# Laboratory Notes on a Minibinder for Ribonuclease VapC

The target is ribonuclease VapC from Sphingomonas; the sequence used may be one domain of it. VapC proteins are the toxin half of bacterial toxin-antitoxin pairs.

Target sequence: MYLLDTDVIWTLRARDAARSDEPLFEWIAGQIPSTLFTSAVTIMEFENGSRQLERKDKPAAAAIRNWIDTRLRPAFEGRIVAIDDTVVRRWSHLGYSDFRDGILAATALQHGLILATRDVGNFRTGKVKTVNPWSYAADADDLDWRRASRRPPVWLKSLFVRA

The binder is a 63-residue minibinder. Its sequence carries many acidic residues, and the substitutions below fall in its second and third helices and in the loops beside them.

Starting design: SREAYEEVKRRQDEVLRNMPGMSLNEAVLALNRIEDDAEESDEIDDALDEAYDAFYEEAERRQ

Modelled complex:
Amino acid sequence: MYLLDTDVIWTLRARDAARSDEPLFEWIAGQIPSTLFTSAVTIMEFENGSRQLERKDKPAAAAIRNWIDTRLRPAFEGRIVAIDDTVVRRWSHLGYSDFRDGILAATALQHGLILATRDVGNFRTGKVKTVNPWSYAADADDLDWRRASRRPPVWLKSLFVRA
Amino acid sequence: SREAYEEVKRRQDEVLRNMPGMSLNEAVLALNRIEDDAEESDEIDDALDEAYDAFYEEAERRQ
Repeated sequence: MYLLDTDVIWTLRARDAARSDEPLFEWIAGQIPSTLFTSAVTIMEFENGSRQLERKDKPAAAAIRNWIDTRLRPAFEGRIVAIDDTVVRRWSHLGYSDFRDGILAATALQHGLILATRDVGNFRTGKVKTVNPWSYAADADDLDWRRASRRPPVWLKSLFVRA
Repeated sequence: SREAYEEVKRRQDEVLRNMPGMSLNEAVLALNRIEDDAEESDEIDDALDEAYDAFYEEAERRQ
């Protein structure tokens, strides 16, 4: 079971994946949707990003907010992990200098999740299990079909944004 | 058309029926060929989504 970091979800939002992102899309296509979680802090980061963008580009800010409400939240219904007191207590013992990274680490540890992030080096404290989906390389059988598939699972399509 | 939709369904059902004896690579390439040959319509798009989801369910089962 995986806890998806902000960078993973944001990249999955893109309709036309960059070539460097192909390993992420190959990795996610083989996952079971019910085993994929995100954190309330990740939702907050997207909401805050929309808020900060509003002064510069109101249509873009509105598009992000609409995506959060109509795509992201429905795709992760029942799988958005709260920052409850159990997470806070664990966070207080970990010693992360970055508040956000500490919350993700504490969430992953508290719920027995593997943190999926591009920045695995930021999560060395506390024996957090991590994976970098951009470094994914399926074995020969998995690699062929994951790279060959022309349609993502229907649940993954719900995360797509119009180009 | 109705005829195009029924042909897509027939071909998909054959792939899905044979899938237990196929590698995942063989199965997905067979589905890709059906999509390449198919007309574009909402009904055909829905049928393709259903067939690929059945393929992903089989891939999960083999894990």

The starting design has no placement on the target that the model can vouch for, so none of its contacts can be named with assurance. Each candidate is built on the working design, which is the best one so far. Every gain, loss or tie noted here is a computed estimate, and the structures are models too; nothing has been measured.

## 1. Candidate L24M

L24 lies early in helix 2 of the binder. The substitution exchanges one hydrophobic side chain for another that is longer and unbranched. What L24 touches on the target is unknown, since the working design has no dependable pose.

Under L24M, binding to the target is predicted to be essentially unaffected. M24 has no dependable contacts either. The likely reason is that the exchange is mild: greasy for greasy, at similar size. The working design stays as it is.

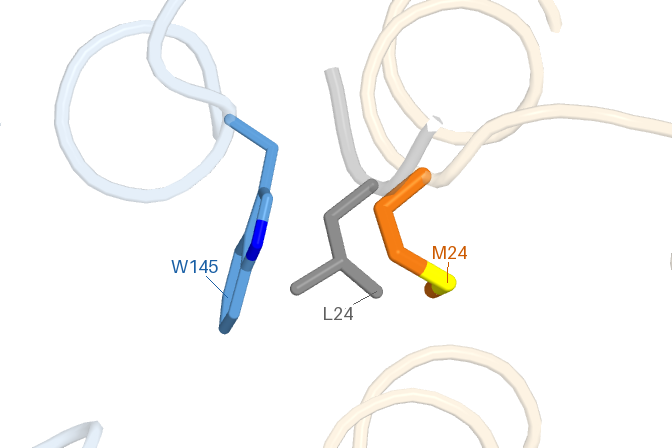
Close-up of L24M, with the old side chain in gray, the new one in orange and target residue W145 in blue. Only one of the repeated predictions is pictured each time, with dashes for its possible hydrogen bonds; the text goes by what most predictions agree on, which may be fewer bonds.

## 2. Candidate L48S

L48 sits in helix 3 of the binder. Serine is small and polar where leucine is bulky and hydrophobic. The target partners of L48 cannot be read from the model.

Against the target, L48S is predicted to make for a worse binder. S48 gains no contact that can be trusted. The loss probably reflects the missing hydrophobic bulk, though the model cannot show whether that bulk serves the target or the binder's own fold. The substitution is dropped.

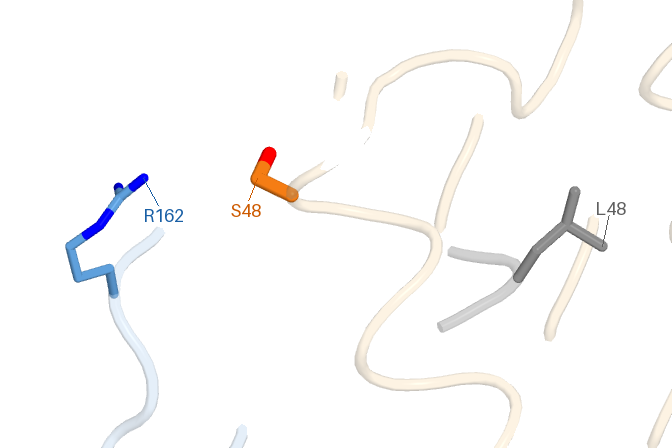
Close-up of L48S, with the old binder laid onto the new pose and target residue R162 drawn.

## 3. Candidate Y52L

Y52 is one helical turn beyond L48 in helix 3. Leucine keeps some hydrophobic character but removes both the aromatic ring and the hydroxyl. As before, the contacts of Y52 are unresolved.

Carrying Y52L, the binder is probably weaker than the working design, by prediction. L52 has no reliable partner on the target. One inference is that the position benefits from an aromatic ring, which leucine cannot supply. The working design keeps Y52.

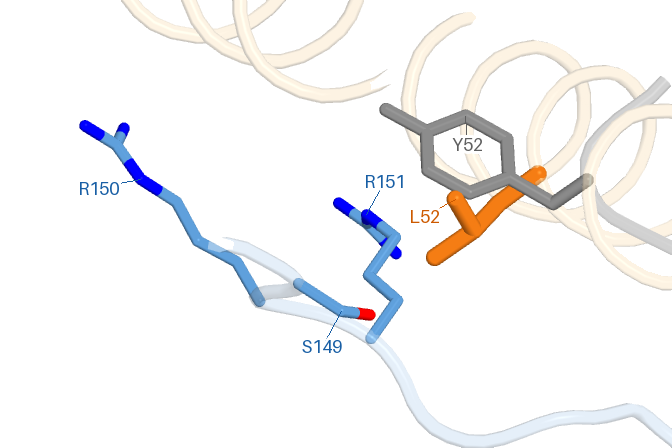
Close-up of Y52L, with target residues S149, R150 and R151 drawn.

## 4. Candidate E35W, D49N, Y52W

Three substitutions come together. E35, in helix 2, trades its negative charge for a large indole. D49, in helix 3, becomes its neutral amide counterpart. Y52 becomes the larger aromatic tryptophan. None of the three old residues has a contact that can be stated firmly.

For the binder in complex with the target, this triple variant is computed to be an affinity-reducing change. The new side chains are just as unplaced. Two negative charges disappear at once, which may matter, but the trio cannot be separated and no single member takes the blame. All three are set aside.

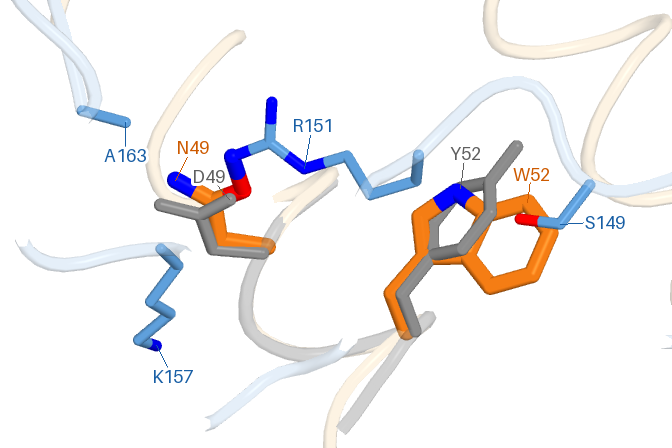
Close-up of D49N and Y52W, with the old binder laid onto the new pose and target residues S149, R151, K157 and A163 drawn.

## 5. Candidate Y52W, Y56R

Both substitutions are in helix 3, one turn apart. Y52 again becomes tryptophan, while Y56 gives up its ring for a long, positively charged arginine. The model does not settle what either tyrosine touches.

Predicted binding verdict, Y52W with Y56R in the binder: worsened. W52 and R56 remain without dependable contacts. Arginine adds positive charge to a largely acidic binder, a plausible drawback, but the pair does not show which substitution costs more. The working design is unchanged.

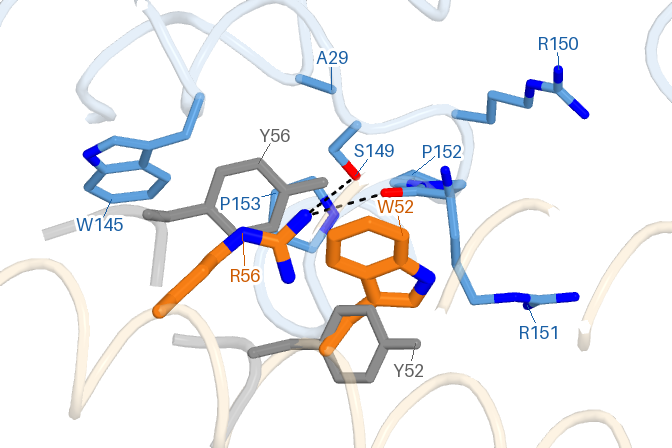
Close-up of Y56R and Y52W, with target residues A29, W145, S149, R150, R151, P152 and P153 drawn.

## 6. Candidate D49W, Q63L

D49 in helix 3 loses its negative charge and takes on a large aromatic group. Q63, the binder's last residue, lies in a loop and swaps a polar amide for a hydrophobic side chain. Neither old residue has a contact clear enough to name.

Here D49W with Q63L is predicted to keep binding about steady. The replacements are no better placed, and the contacts offer no explanation. The result could mean two tolerated changes or two that offset each other. Neither is carried forward.

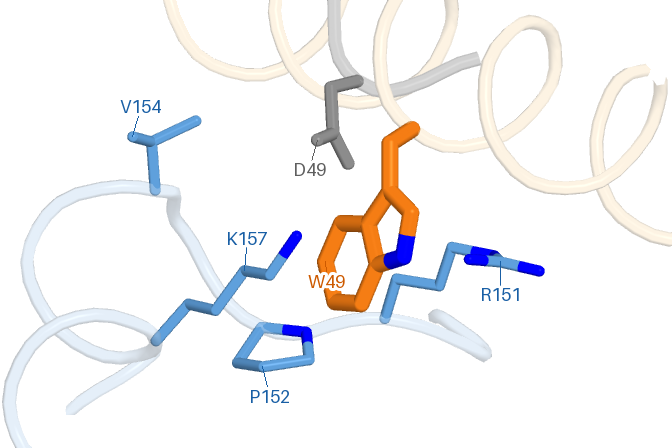
Close-up of D49W, with target residues R151, P152, V154 and K157 drawn.

## 7. Candidate D49E

The same helix 3 position now receives a gentler substitution. Glutamate keeps the negative charge of aspartate and is one carbon longer. D49's partners on the target are still undetermined.

Under D49E, binding to the target is, by prediction, much the same. E49 shows no trustworthy contact. Retained charge may help explain the tie, but it cannot be the whole story, since the uncharged tryptophan was also tolerated in its pairing. D49 stays in the working design.

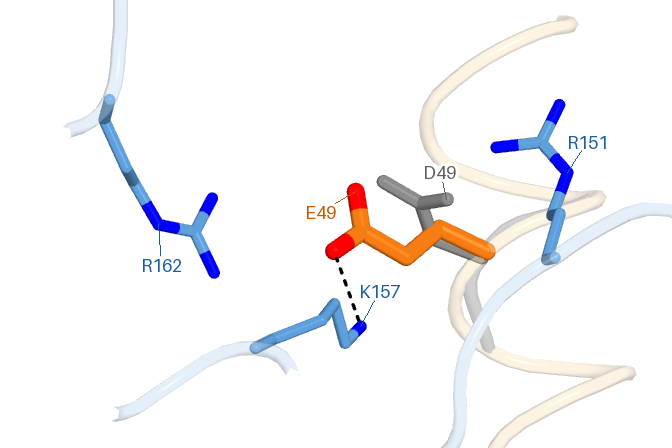
Close-up of D49E, with the old binder laid onto the new pose and target residues R151, K157 and R162 drawn.

## 8. Candidate Y56H

Y56 in helix 3 becomes histidine, which is smaller but still aromatic and still able to hydrogen bond. The contacts of Y56 are as uncertain as those of its neighbors.

Against the target, Y56H is expected to make for a practically unchanged binder. H56 has no settled partners. The tie may reflect how much the two side chains share, a ring and a polar group. With no gain to carry, Y56 remains.

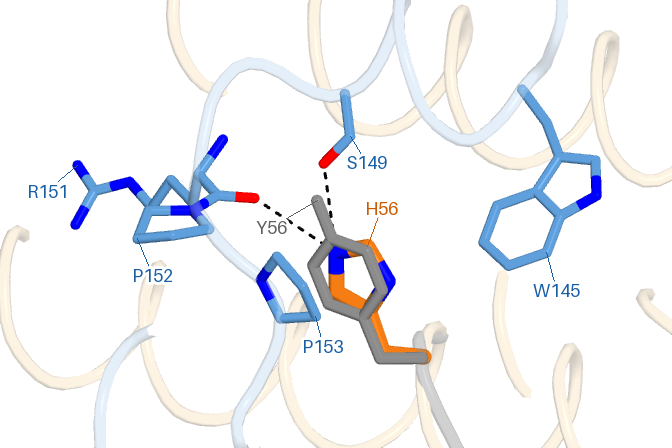
Close-up of Y56H, with the old binder laid onto the new pose and target residues W145, S149, R151, P152 and P153 drawn.

## 9. Candidate Y52D

Position 52 in helix 3 now receives a short, negatively charged side chain in place of tyrosine's ring. What Y52 does at the interface is still not visible.

Carrying Y52D, the binder is predicted to be weaker than the working design. D52 makes no contact that can be relied on. Like leucine before it, aspartate lacks an aromatic ring, and that shared absence is the simplest inference for both losses. Y52 is kept.

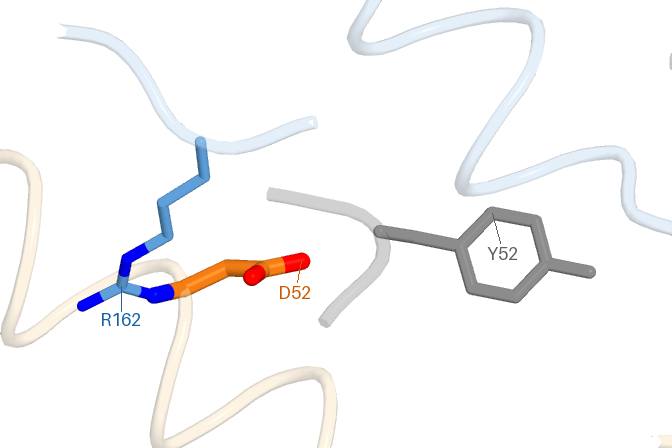
Close-up of Y52D, with the old binder laid onto the new pose and target residue R162 drawn.

## 10. Candidate D45W, Y52W, Q63Y

D45, near the start of helix 3, exchanges its negative charge for an indole. Y52 becomes tryptophan once more, and the terminal Q63 becomes tyrosine. The model gives no firm contacts for the three originals.

For the binder in complex with the target, this combination is predicted to be an affinity-reducing change. None of the new aromatics finds a dependable place. Y52W has now been part of three losing combinations, which invites suspicion, yet it has never been tested alone. The working design stands.

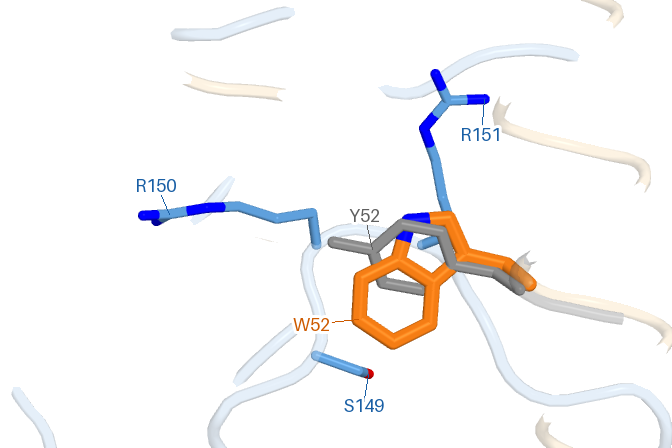
Close-up of Y52W, with the old binder laid onto the new pose and target residues S149, R150 and R151 drawn.

## 11. Candidate L48D, Y56H

Two helix 3 positions change. L48 goes from hydrophobic to negatively charged, and Y56H returns as its companion. Neither original residue has a known target contact.

Computed binding verdict, L48D with Y56H in the binder: worsened. The contacts of D48 and H56 are unresolved. Since Y56H alone came out level, suspicion falls on L48D, where a charge replaces a hydrophobic side chain, though this pair cannot prove it. Both substitutions are dropped.

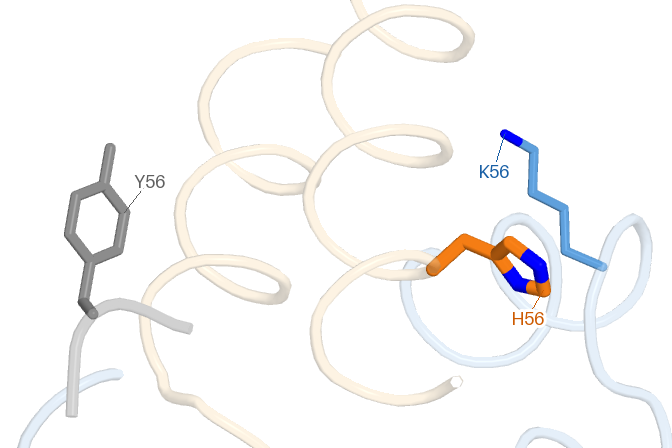
Close-up of Y56H, with the old binder laid onto the new pose and target residue K56 drawn.

## 12. Candidate L29P, N32F, D45E

L29, within helix 2, becomes proline. N32, farther along the same helix, trades a polar amide for an aromatic ring. D45 in helix 3 becomes glutamate, with its charge intact. No target contact is established for any of the originals.

Here the three together are predicted to lower binding. The new residues have no dependable contacts. Proline is poorly suited to the inside of a helix, so L29P is a reasonable suspect, but the combination leaves the cause open. The working design is retained.

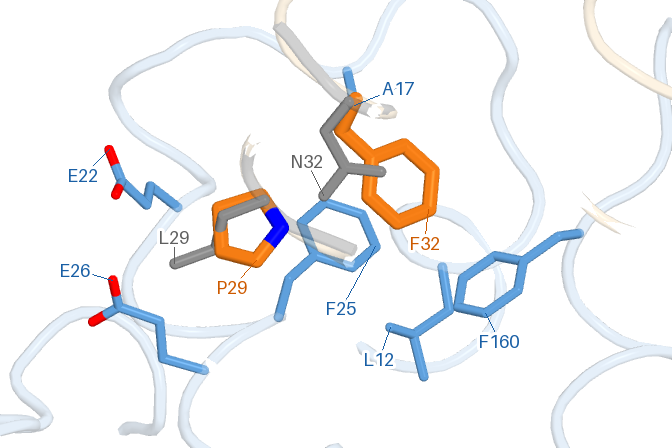
Close-up of N32F and L29P, with the old binder laid onto the new pose and target residues L12, A17, E22, F25, E26 and F160 drawn.

## 13. Candidate L48D

L48D now stands alone, placing a negative charge at the helix 3 position that leucine holds. The target contacts of L48 remain unknown.

Under L48D, binding to the target is predicted to be worse. D48 has no trustworthy contact. Serine and aspartate have each failed here singly, and what they share is the loss of hydrophobic bulk, the likeliest common reason. L48 stays.

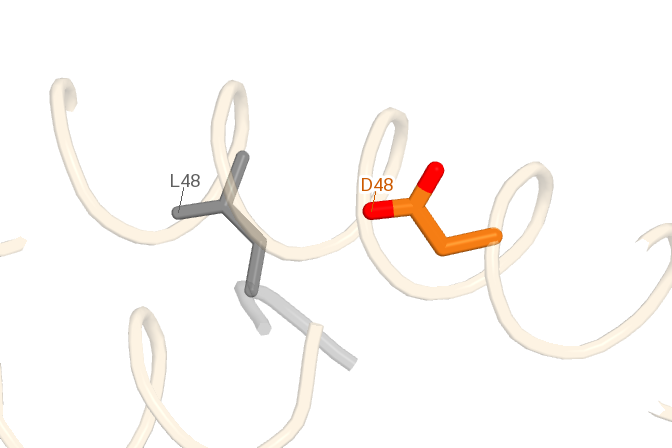
Close-up of L48D, with the old binder laid onto the new pose and no target residue close enough to be drawn.

## 14. Candidate N25P, Y52F, E60W

N25, early in helix 2, becomes proline. Y52 in helix 3 loses only its hydroxyl and keeps its ring. E60, near the end of helix 3, trades a negative charge for a large indole. The contacts of all three originals are unresolved.

Against the target, this trio is predicted to make for a far better binder. The complex now has a pose that can be read. P25 rests against the target's L143, and F52 against its R151. W60 hydrogen bonds to the backbone of A29 and packs against G30, I32, P33 and P153. Tryptophan's broad hydrophobic surface probably suits this stretch, but the three substitutions share the credit. All are carried forward.

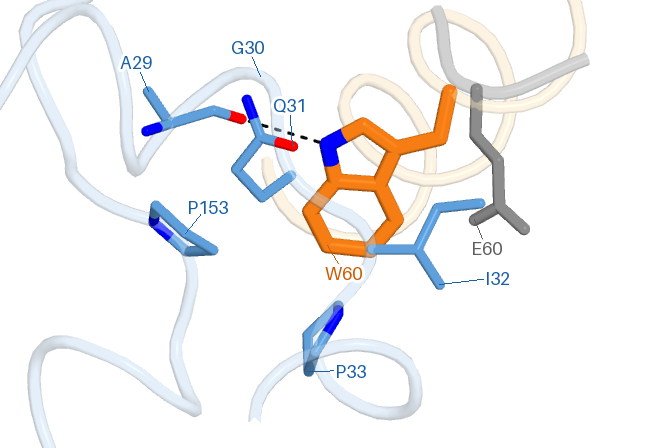
Close-up of E60W, with target residues A29, G30, Q31, I32, P33 and P153 drawn.

## 15. Candidate L24M

The first substitution returns on the new working design. L24 can now be seen packing against the target's W145.

Carrying L24M, the binder is probably stronger than the working design, by prediction. M24 packs against the same W145, so the list of contacts does not explain the gain. Methionine's longer, flexible side chain may suit the tryptophan better now that the surrounding pose is settled. M24 joins the working design.

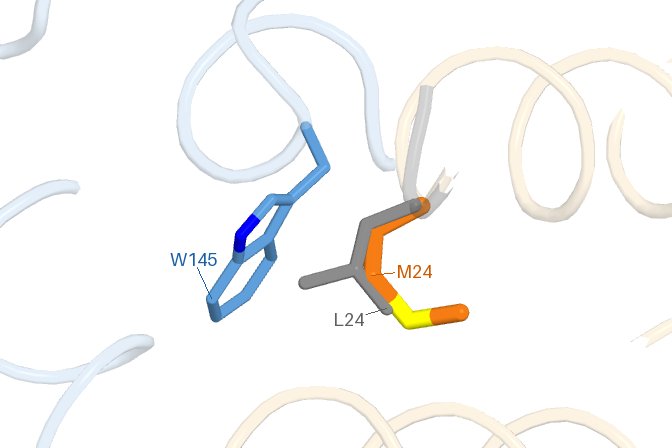
Close-up of L24M on the later design, with target residue W145 drawn.

## 16. Candidate M24Q, L48N

Two hydrophobic residues become polar amides. Beforehand, M24 in helix 2 packs against the target's W145, and L48 in helix 3 packs against its R151.

For the binder in complex with the target, the double variant is predicted to be a strongly affinity-reducing change. Neither Q24 nor N48 has a contact that can be trusted, because the dependable pose is gone. Replacing two hydrophobic side chains with polar ones is the probable cause, with the shares undivided. The working design keeps M24 and L48.

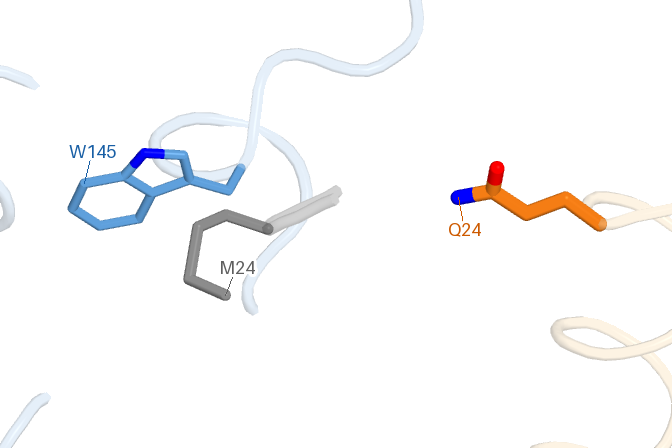
Close-up of M24Q, with the variant laid onto the earlier design's pose and target residue W145 drawn.

## 17. Candidate E35Q, E40S

E35 in helix 2 forms a salt bridge with the target's R151; glutamine would remove the charge but keep the length. E40, in the loop after that helix, has no lasting contact with the target and becomes the smaller serine.

Predicted binding verdict, E35Q with E40S in the binder: improved. Q35 hydrogen bonds to the backbone of R150 and to R151, and also packs against R151. S40 still touches nothing consistently. The amide's new hydrogen bonds may more than repay the lost salt bridge, though E40S was never separated from it. Both substitutions are carried forward.

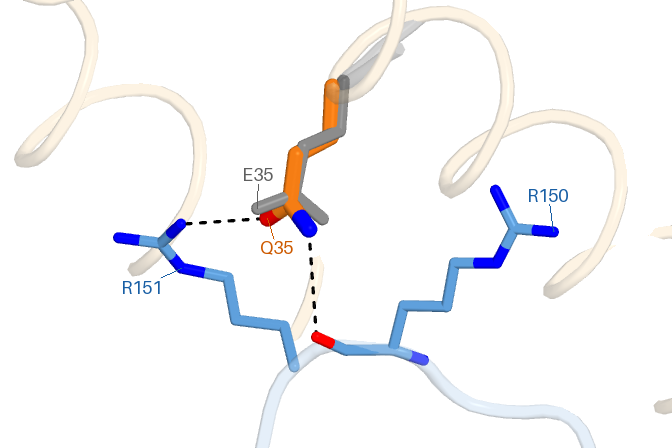
Close-up of E35Q, with target residues R150 and R151 drawn.

## The final design

The last working design is the overall best, predicted to bind far better than the start. It differs by L24M, N25P, E35Q, E40S, Y52F and E60W, and its modelled interface is well defined.

Final design: SREAYEEVKRRQDEVLRNMPGMSMPEAVLALNRIQDDAESSDEIDDALDEAFDAFYEEAWRRQ

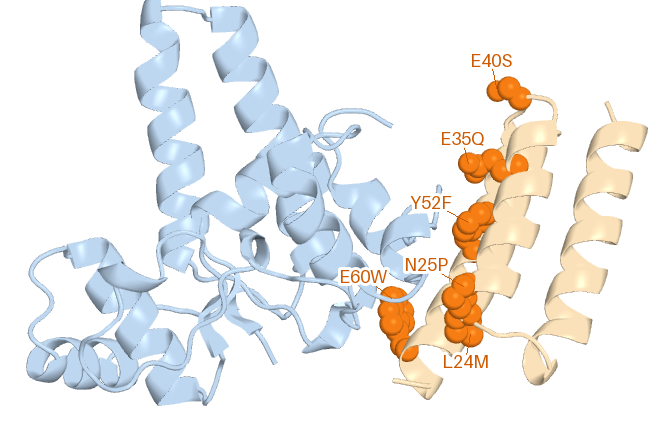
The whole final complex, with the target in pale blue, the binder in pale orange and the side chains that differ from the start as orange spheres.

## What this target wants from a binder

The predictions favor a binder that lays helices 2 and 3 across two kinds of surface: a hydrophobic one around W145, P33, P152 and P153, and a basic one formed by R150, R151 and K157.

For the hydrophobic part, position 24 favors methionine, which packs against W145 beside V28, F55, Y56 and A59. The benefit of methionine over leucine appears only once the pose is defined. Position 60 holds a tryptophan that reaches G30, Q31, I32, P33 and P153; it arrived with two other substitutions, so its own share is unknown. P25, against L143, carries the same doubt.

Position 48 gives the firmest lesson. It wants a hydrophobic side chain: serine and aspartate each lower predicted binding alone, and asparagine appears in a pair that fares far worse. In the final model, L48 packs against R151. Position 52 favors a ring the size of phenylalanine or tyrosine. Leucine and aspartate fail there singly, while tryptophan appears only in losing combinations.

For the basic part, acidic side chains are a natural match. D36 forms a salt bridge with R150, and D45 and D49 each form them with R151 and K157. Still, more charge is not always better, since Q35 replaces a glutamate in an improved pair. Position 49 also tolerated glutamate alone and tryptophan in a pair, though both were tried before the pose was defined.

Polar contacts complete the interface: N32 to the backbone of A148 and R150, D53 to the backbone of V154, Y56 to S149 and the backbone of R151, and Q63 to R146 and the backbone of G30.

The predictions advise against polar or charged replacements at position 48, and against losing the ring at 52. More tentatively, they caution against proline deep in helix 2 and arginine at 56, both seen only in losing combinations.